Scientist: The target is N-alpha-acetyltransferase 40 from Zygosaccharomyces rouxii.
Target sequence: MPNWPGFKREICISNSNDKILEKQLQLIEINLGSYYNKYNKTIYKNNKRWQSNKWQEMCSENLFHVSYWNVESNELVCFCSIMPCEESIVEGEMSNIIYLYEIHVAPEWRNQKFGKSILNALKEKLCPKAHLSGIELTVFSSNERAINFYRNNGFTLSYDSPSDKRRRTRTGIRIIRPTYYIMCYVLR
Starting binder, the first parent sequence: MIRIRRRRESREEQVKKKLRIVRYFMEIEEAKKVLEQFYKKYAREGDEEVLEEIEEVYEELER

Structure prediction before any mutation:
């Protein structure tokens, strides 16, 4: 993982440190809250608030949370949450991969390559050394900035991602996007 | 975001994958802290085979 002067790294599993996870959830709300407000019931199919649903996911026993903190301010700079699992990212094959649950950079630290550096560490160090075949993630289809970020970092749509649908209307062809896409990066 | 495609994996398979992350993703002192967290969790659940695997990785890191 990256190591940056002036920042300290914390690694915790599951819910081993609620204070860290609370700050991570606050950053998720800043970055993705509008999407979760809109799509919560579609994704979770229950009556809980999206923050409660996300908290339950963040407490999963299989997640590693890697967070970076400004030494001077003690504020959260960025984090990612990853889970090793078995998945088919190449059609017809099951393999050991990393599921990238979260990757977030605080607004005041954006455009300084923190996100790219985290992805490069996963692609170039973790996956080769741990003999993992790649990375998979899920992204809101309407989050064009995130999709472009992943594409610029070598991610493509998974072969079994939900796909756009075309509908003919009186005024032309309408594109209906799914709620989310599944994207992956395959090491080969 | 939520993992849509889920597979059933054994507890032992999950632990082996997590221990690979510990070996290769973090510095030694970070790895030891994470292993202590794993040990506390699995000791409460009484999974002796898992505890032995955790101990093996811990010993490996001290070399």
């Amino acid at each position: 993982m990256p190591n940056w002067p002036g920042f300290k790294r914390e690694i915790c599993i599951s819910n081993s440190n609620d204070k860290i996870l609370e700050k991570q959830l606050q950053l998720i709300e800043i970055n993705l809250g509008s999407y979760y407000n809109k799509y919560n019931k579609t994704i979770y199919k229950n009556n809980k608030r999206w923050q409660s649903n996300k908290w339950q996911e963040m407490c999963s026993e299989n997640l590693f949370h890697v967070s970076y903190w400004n030494v001077e301010s003690n504020e959260l700079v960025c984090f990612c949450s990853i889970m090793p699992c078995e998945e088919s990212i190449v059609e017809g094959e099951m393999s050991n991969i990393i599921y990238l649950y979260e990757i977030h950079v605080a607004p005041e630290w954006r455009n300084q390559k923190f996100g790219k550096s985290i992805l490069n560490a996963l692609k170039e160090k973790l996956c080769p050394k741990a003999h993992l075949s790649g990375i998979e993630l899920t992204v809101f289809s309407s989050n064009e900035r995130a999709i472009n970020f992943y594409r610029n970092n070598g991610f493509t749509l998974s072969y079994d991602s939900p796909s756009d649908k075309r509908r003919r209307t009186r005024t032309g062809i309408r594109i209906i996007r799914p709620t989310y896409y599944i994207m992956c990066y395959v090491l080969r | 975001m939520i993992r849509i495609r889920r597979r059933r994996e054994s507890r032992e398979e999950q632990v082996k994958k997590k221990l690979r992350i510990v070996r290769y993703f973090m510095e030694i002192e970070e790895a030891k802290k994470v292993l202590e967290q794993f040990y506390k969790k699995y000791a409460r659940e009484g999974d002796e085979e898992v505890l032995e695997e955790i101990e093996e990785v811990y010993e490996e890191l001290e070399r």
Structures and outcomes here are all computed: each verdict condenses how a prediction model sees the interface, and none comes from a lab measurement. First variant: E9->D, in the binder's N-terminal loop. What does trimming that acid do?

Colleague: It scores level with the parent sequence, which stays. E9's side chain hydrogen-bonds to the backbone of the target's E86, while its negative charge sits close to that residue's own. D9 loses the hydrogen bond and keeps the awkward charge. Since the score holds, that bond probably contributes little.

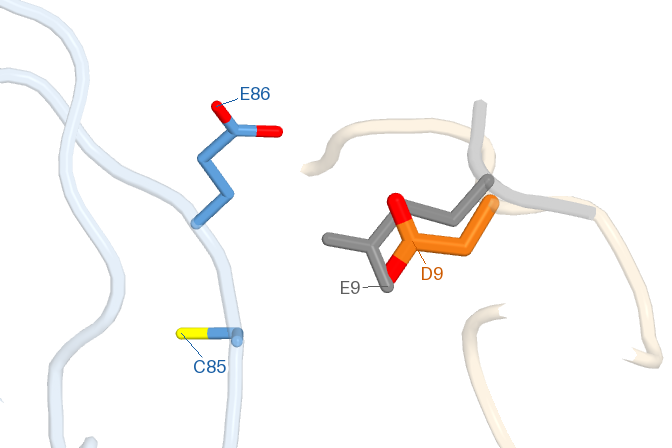
Close-up of E9->D near the target's C85 and E86, with the old side chain in gray, the new one in orange and the target's residues in blue. Here and below, any dashes link polar atoms that lie close in one sampled model; the text counts only contacts that most of the models share.

Scientist: Next, Q37->E, on the binder's second helix. The size is nearly the same, but the swap adds a negative charge.

Colleague: No real change, so the parent sequence stays. Q37's side chain hydrogen-bonds to the backbone of the target's I13 and to S16, and it rests against I13. E37 has only faint contact with either residue. Away from the swap, the binder's R3 also loses its contact with the target's M83. On contacts alone I would expect a drop, so they don't explain this result.

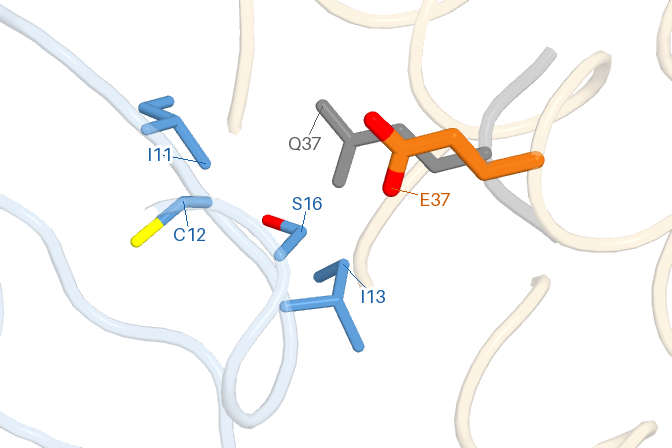
Close-up of Q37->E with the target's I11, C12, I13 and S16.

Scientist: Now three swaps at once: I2->Y/R5->K/Y24->F. The first two are in the N-terminal loop, the third on helix 1.

Colleague: This variant scores below the parent sequence, so none of the three is kept. I2 nestles against the target's I43, Y44 and E57, and its backbone hydrogen-bonds to Y99. Y2 leaves that site for M83, Y99 and Y101. R5 forms salt bridges with the target's E87, E136 and D160, whereas K5 keeps the positive charge but only grazes E87. F24 still covers K129 and A130, as Y24 does. The lost salt bridges may hurt, but the swaps come together and the blame can't be divided.

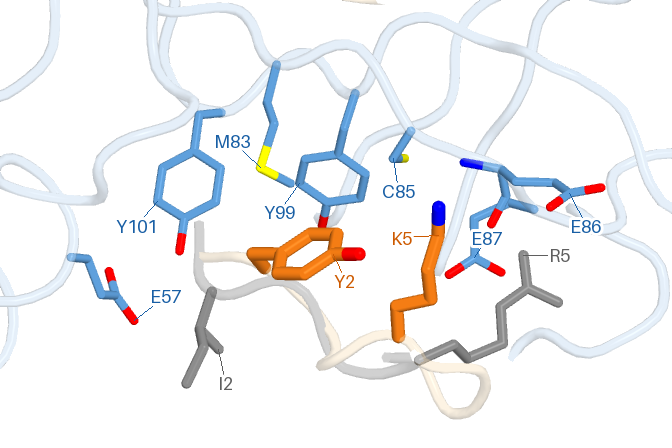
Close-up of I2->Y and R5->K with the target's E57, M83, C85, E86, E87, Y99 and Y101.

Scientist: A single swap on helix 2, then: F38->H. It is still a ring, but a more polar one.

Colleague: It is predicted to weaken binding by a large margin, and F38 stays. The phenylalanine sits against the target's I13 and F64. H38 loses F64 and keeps only a light touch on I13. A polar ring is probably a poor match for two hydrophobic neighbors. Other contacts shift too: the binder's M1 loses its backbone hydrogen bond to the target's Y99, and K18 loses its bond to N62.

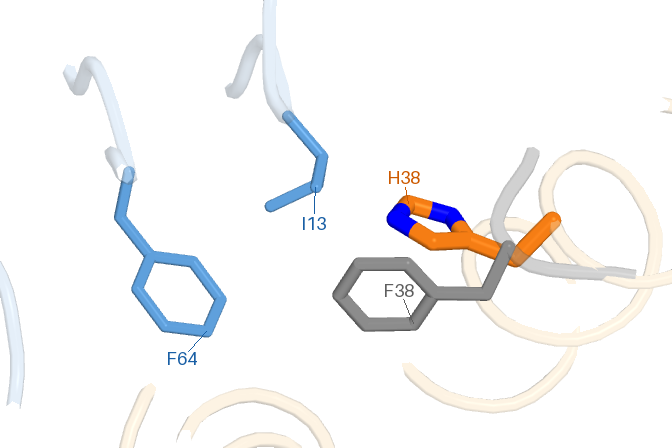
Close-up of F38->H with the target's I13 and F64.

Scientist: What about R5->P/E9->M/Y24->W? That removes two charges from the loop and enlarges the aromatic on helix 1.

Colleague: It scores far below the parent sequence, and all three swaps are dropped. P5 can't form R5's salt bridges and is left with a slight contact to the target's E87. The neighboring R6 picks up salt bridges to E87 and E136. M9 finds C85, and W24 keeps to K129 and A130. Meanwhile the binder's M1 loses I43, Y180 and its backbone bond to Y99. That disturbed N-terminus may be part of the cost, but no single swap can be blamed.

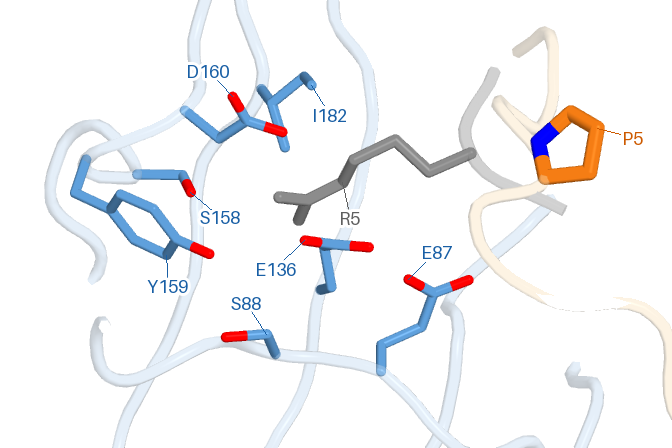
Close-up of R5->P with the target's E87, S88, E136, S158, Y159, D160 and I182.

Scientist: Another triple: K18->M/I21->V on helix 1, with K41->L on helix 2. Two lysines become hydrophobic.

Colleague: This one scores above the parent sequence and replaces it, so M18, V21 and L41 are all carried forward. K18's side chain hydrogen-bonds to the target's N62 and to the backbone of E61. M18 gives those up and lies against I13, N62, L63, F64 and P84. V21 keeps F64 and P84 but trades L126 for A130. L41 exchanges K41's salt bridge with E61 for contact with I13. More hydrophobic cover over I13 and F64 is a likely reason, though the credit belongs to the trio.

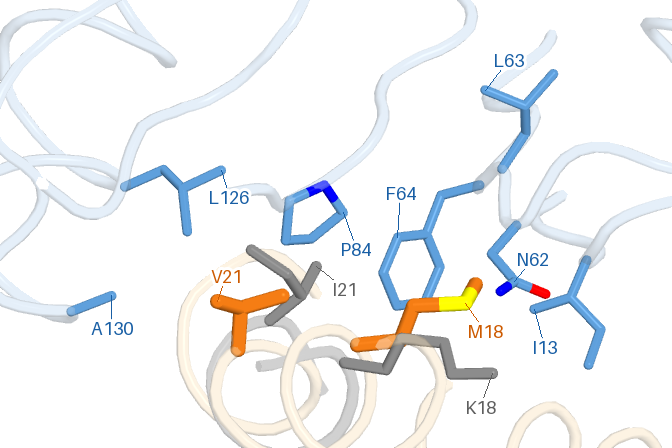
Close-up of K18->M and I21->V with the target's I13, N62, L63, F64, P84, L126 and A130.

Scientist: With that new parent sequence, back to the loop: E9->L.

Colleague: About even, so E9 stays. In this parent, E9 does nothing but sit near the like-charged E86 of the target. L9 removes the clash of charges but finds no lasting contact of its own. Elsewhere, the binder's Q14 gains a hydrogen bond to the backbone of P84, while R3 loses one to the backbone of E86 and M18 loses I13. The position looks tolerant.

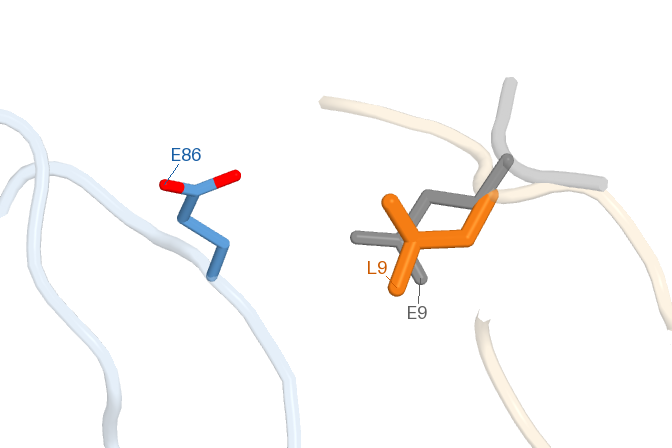
Close-up of E9->L with the target's E86.

Scientist: Then R20->L/Y24->F on helix 1, together with E30->S on helix 2?

Colleague: Far below the parent sequence, so nothing is carried over. R20 has no steady contact to lose, and L20 only brushes the target's A130. F24 again holds K129 and A130. S30 replaces E30's salt bridge to the target's R9 with a hydrogen bond, while the binder's E27 picks up a salt bridge to R9. The binder's M1 also loses I43, and M18 loses I13. Those losses may matter, but the contacts don't clearly account for so large a drop, nor say which swap causes it.

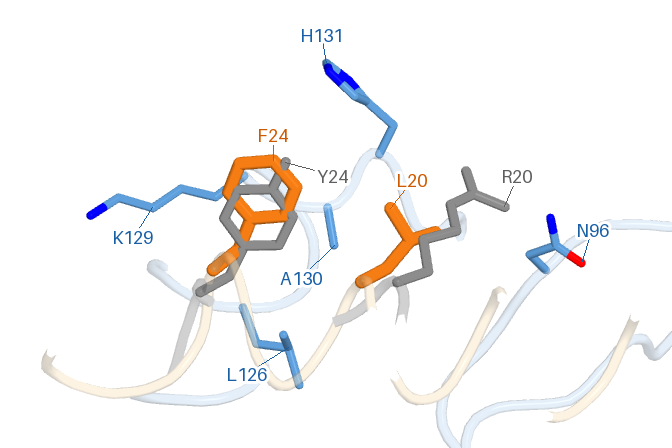
Close-up of Y24->F and R20->L with the target's N96, L126, K129, A130 and H131.

Scientist: Now the very end of the chain, plus helix 2: M1->I/I2->T/Q37->R.

Colleague: It is predicted to weaken binding, and the parent sequence stands. I1 keeps the target's T138, V139 and F140 but loses I43, Y180 and the backbone bond to Y99. T2 swaps greasy contact for hydrogen bonds to Y36, Y44 and K54, though it still meets I43 and Y44. R37 keeps I13 and S16 without Q37's hydrogen bonds. The binder's R5 also loses its salt bridge to E87. Weaker hydrophobic contact at the N-terminus could explain the drop, but the three swaps can't be separated.

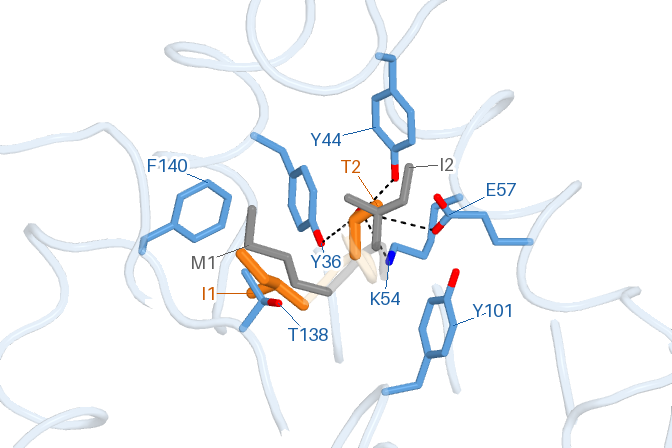
Close-up of M1->I and I2->T with the target's Y36, Y44, K54, E57, Y101, T138 and F140.

Scientist: Then take the first residue alone: M1->L.

Colleague: It also scores below the parent sequence, so M1 remains. L1 keeps T138, V139 and F140 on the target, along with the backbone bonds to Y99 and Y101. It loses I43 and Y180 and gains Y36. Leucine is hydrophobic too, so the difference is more likely one of shape: the longer, unbranched methionine seems to suit this site better.

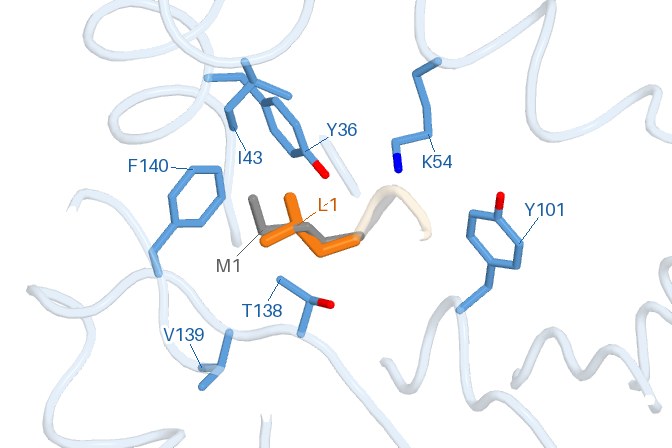
Close-up of M1->L with the target's Y36, I43, K54, Y101, T138, V139 and F140.

Scientist: Return to helix 2 with F38->M, trading the ring for a flexible chain.

Colleague: That scores above the parent sequence, and M38 is carried forward with M18, V21 and L41. M38 still rests on the target's I13 but gives up F64. Around it, the binder's F25 regains L122, E30 regains I11, and L41 now meets E61, while M18 lets go of L63 and P84. Methionine keeps the hydrophobic character that histidine lacks, which fits both results here. Why it beats phenylalanine is not obvious from the contacts.

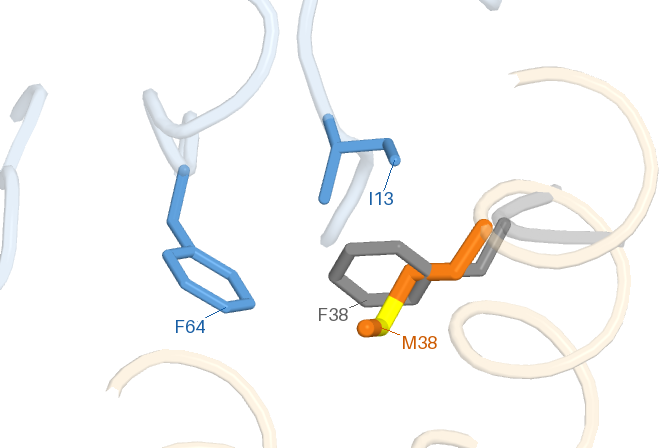
Close-up of F38->M with the target's I13 and F64.

Scientist: On this newer parent sequence, E9->K/Y24->D/V34->F: a charge reversal in the loop, an acid on helix 1 and a larger hydrophobic on helix 2.

Colleague: It scores far below, and all three are dropped. K9 finds no steady partner. D24 loses A130 and has just a slight contact with the target's K129, despite their opposite charges. F34 actually adds C12 and I13 to V34's contacts with I11 and F64. The binder's M1 loses I43 as well. Replacing the tyrosine with a small acid is a plausible culprit, but this variant doesn't isolate it.

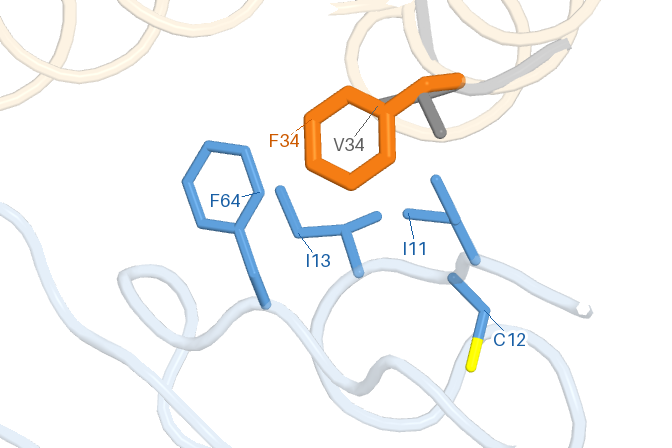
Close-up of V34->F with the target's I11, C12, I13 and F64.

Scientist: R5 has only changed in company so far. What does R5->I do by itself?

Colleague: Surprisingly little: the score is about the same, and R5 stays. I5 loses every contact, including the salt bridges to the target's E87, E136 and D160. The binder's R6 then forms salt bridges with E87 and E136. One positive charge standing in for another may soften the loss, although the same takeover doesn't rescue the P5 variant.

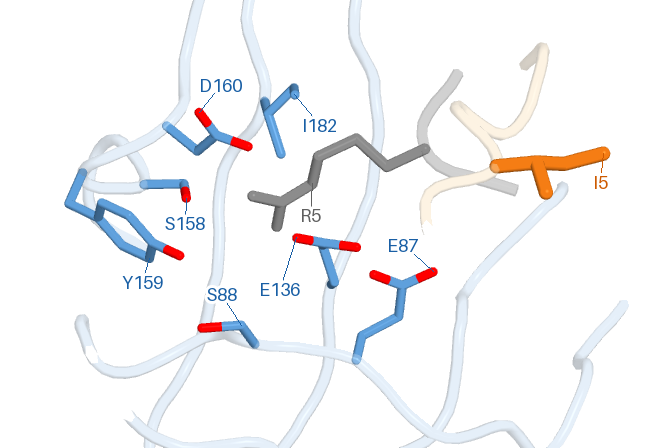
Close-up of R5->I with the target's E87, S88, E136, S158, Y159, D160 and I182.

Scientist: And R5->S with two helix 1 swaps, R20->V/F25->Y?

Colleague: Level again, so none is adopted. S5 makes no steady contact, and R6 reaches the target's D160 with a salt bridge. V20 settles on A130. Y25 keeps the target's M1, L122 and L126 while trading I82 for V66. Tyrosine is still a large aromatic, which probably helps it hold that hydrophobic site.

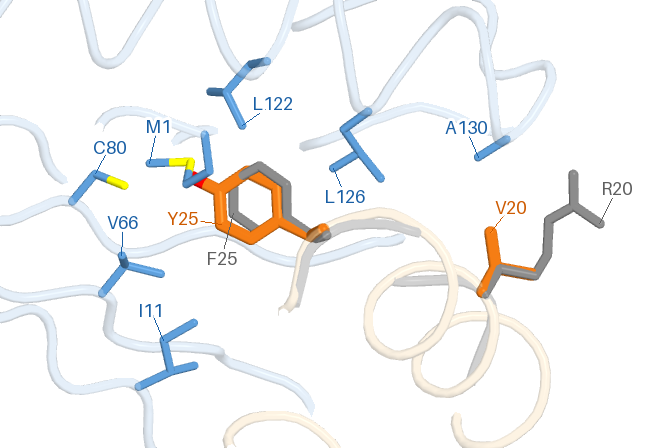
Close-up of F25->Y and R20->V with the target's M1, I11, V66, C80, L122, L126 and A130.

Scientist: Q37->N, then, which keeps the amide on a shorter side chain.

Colleague: No meaningful difference, and Q37 stays. N37 still touches the target's I13 and S16 but loses C12 and both side-chain hydrogen bonds. As with E37, those bonds can go without a predicted penalty.

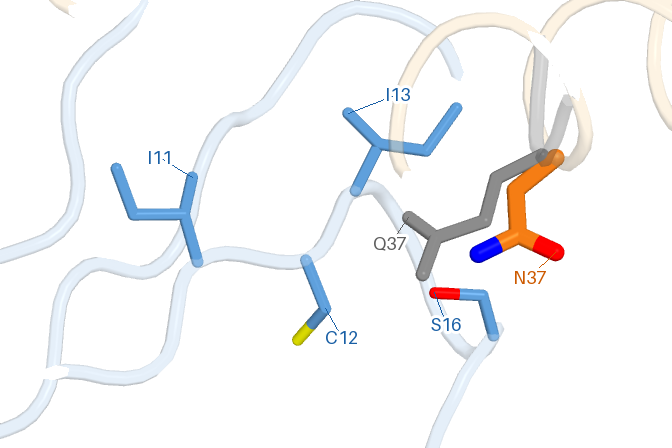
Close-up of Q37->N with the target's I11, C12, I13 and S16.

Scientist: What of I2->F/I4->R in the loop, with V21->I on helix 1?

Colleague: It is on par with the parent sequence, which is kept. F2 holds the target's I43 and adds Y180, losing Y44 and E57 but keeping its backbone bonds to Y99 and T138. R4 stays on Y180, as I4 does. I21 keeps F64 and P84 and adds L126. Hydrophobic contact survives at both 2 and 21, which may be why the score holds, though gains and losses could also be canceling out.

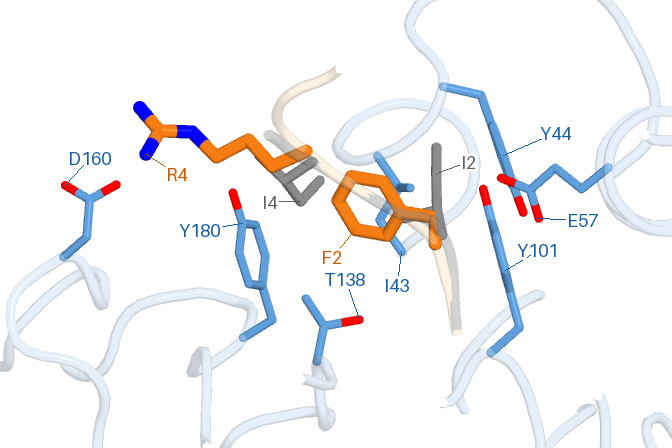
Close-up of I2->F and I4->R with the target's I43, Y44, E57, Y101, T138, D160 and Y180.

Scientist: Now L41->K, which puts the original lysine back on helix 2.

Colleague: It scores below the parent sequence, so L41 stays. K41 has only weak contact with the target's I13 and E61, and the starting design's salt bridge to E61 doesn't return. The binder's M18 loses I13, and Y42 loses E61. This isolates one member of the earlier trio: in this context, leucine is favored over lysine, probably because a hydrophobic side chain suits the spot better.

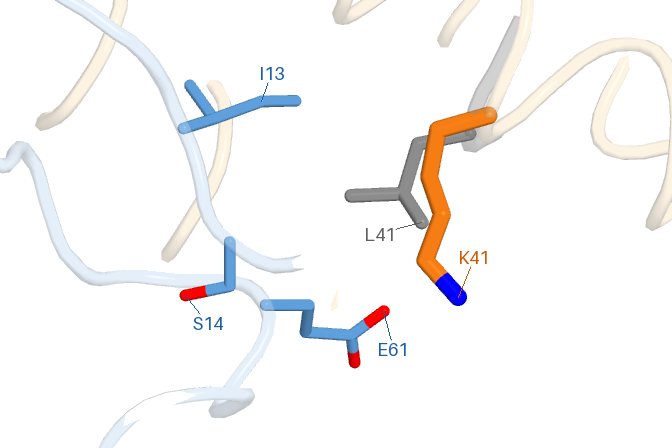
Close-up of L41->K with the target's I13, S14 and E61.

Scientist: One more triple: E9->G in the loop, with E30->D/Y42->R on helix 2.

Colleague: It is predicted to weaken binding strongly, and the parent sequence holds. Locally that is puzzling. D30 keeps E30's salt bridge to the target's R9 and its contact with I11. R42 stays on E61 and adds a salt bridge there, plus a hydrogen bond to N62. G9 loses only a faint contact. The binder's M1 does lose its backbone bond to Y99, and R3 its bond to the backbone of E86, but the contacts don't convincingly explain a fall this large.

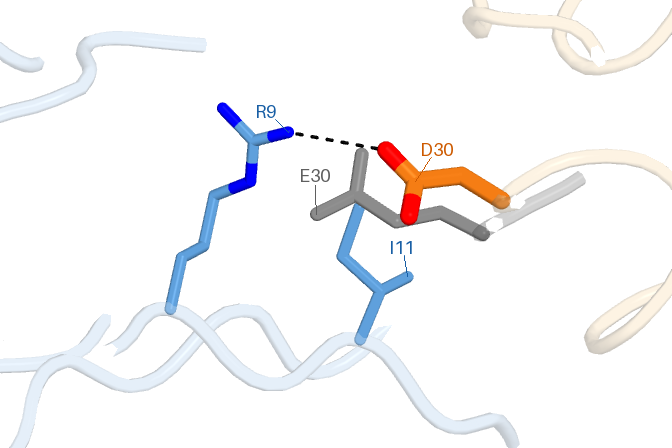
Close-up of E30->D with the target's R9 and I11.

Scientist: So which sequence comes out on top?

Colleague: The parent sequence that has just held its place. It differs from the start by K18->M, I21->V, F38->M and K41->L, and it scores far above it.
Best design: MIRIRRRRESREEQVKKMLRVVRYFMEIEEAKKVLEQMYKLYAREGDEEVLEEIEEVYEELER

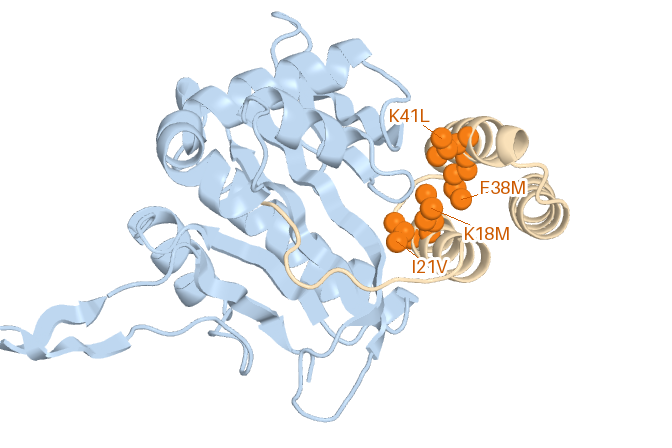
The whole final complex, with the target in pale blue, the binder in pale orange and the side chains that differ from the start as orange spheres.

Scientist: What does this target want from a binder, then?

Colleague: The predictions favor hydrophobic side chains on the two helices where they face the target's I13 and F64. Position 38 wants a flexible hydrophobic: methionine scores above phenylalanine, and histidine far below. Position 41 prefers leucine to lysine. M18 and V21 arrive alongside L41, so their own shares remain open.

At the N-terminus, methionine at position 1 suits the hydrophobic site around the target's I43, V139, F140 and Y180, and even leucine costs something. Position 2 sits nearby and seems to accept phenylalanine, while tyrosine and threonine appear only in losing combinations.

Scientist: And the charged and polar positions?

Colleague: Arginines in the loop match the target's acidic E86, E87, E136 and D160. R5 itself can become isoleucine at no predicted cost, perhaps because R6 can step in. R3 also pairs with E87 but is never varied, so its value is untested. Positions 9 and 37 tolerate the single swaps tried, so they are poor places to look for large gains.

Scientist: What should a designer avoid?

Colleague: Polar or charged side chains at 38 and 41, first of all. Be wary of changing Y24 too: every variant that alters it scores lower, though always with other swaps alongside. The same caution covers E30 and Y42, whose swaps appear only in combinations that score far below. Testing those positions one at a time would show which of them matter.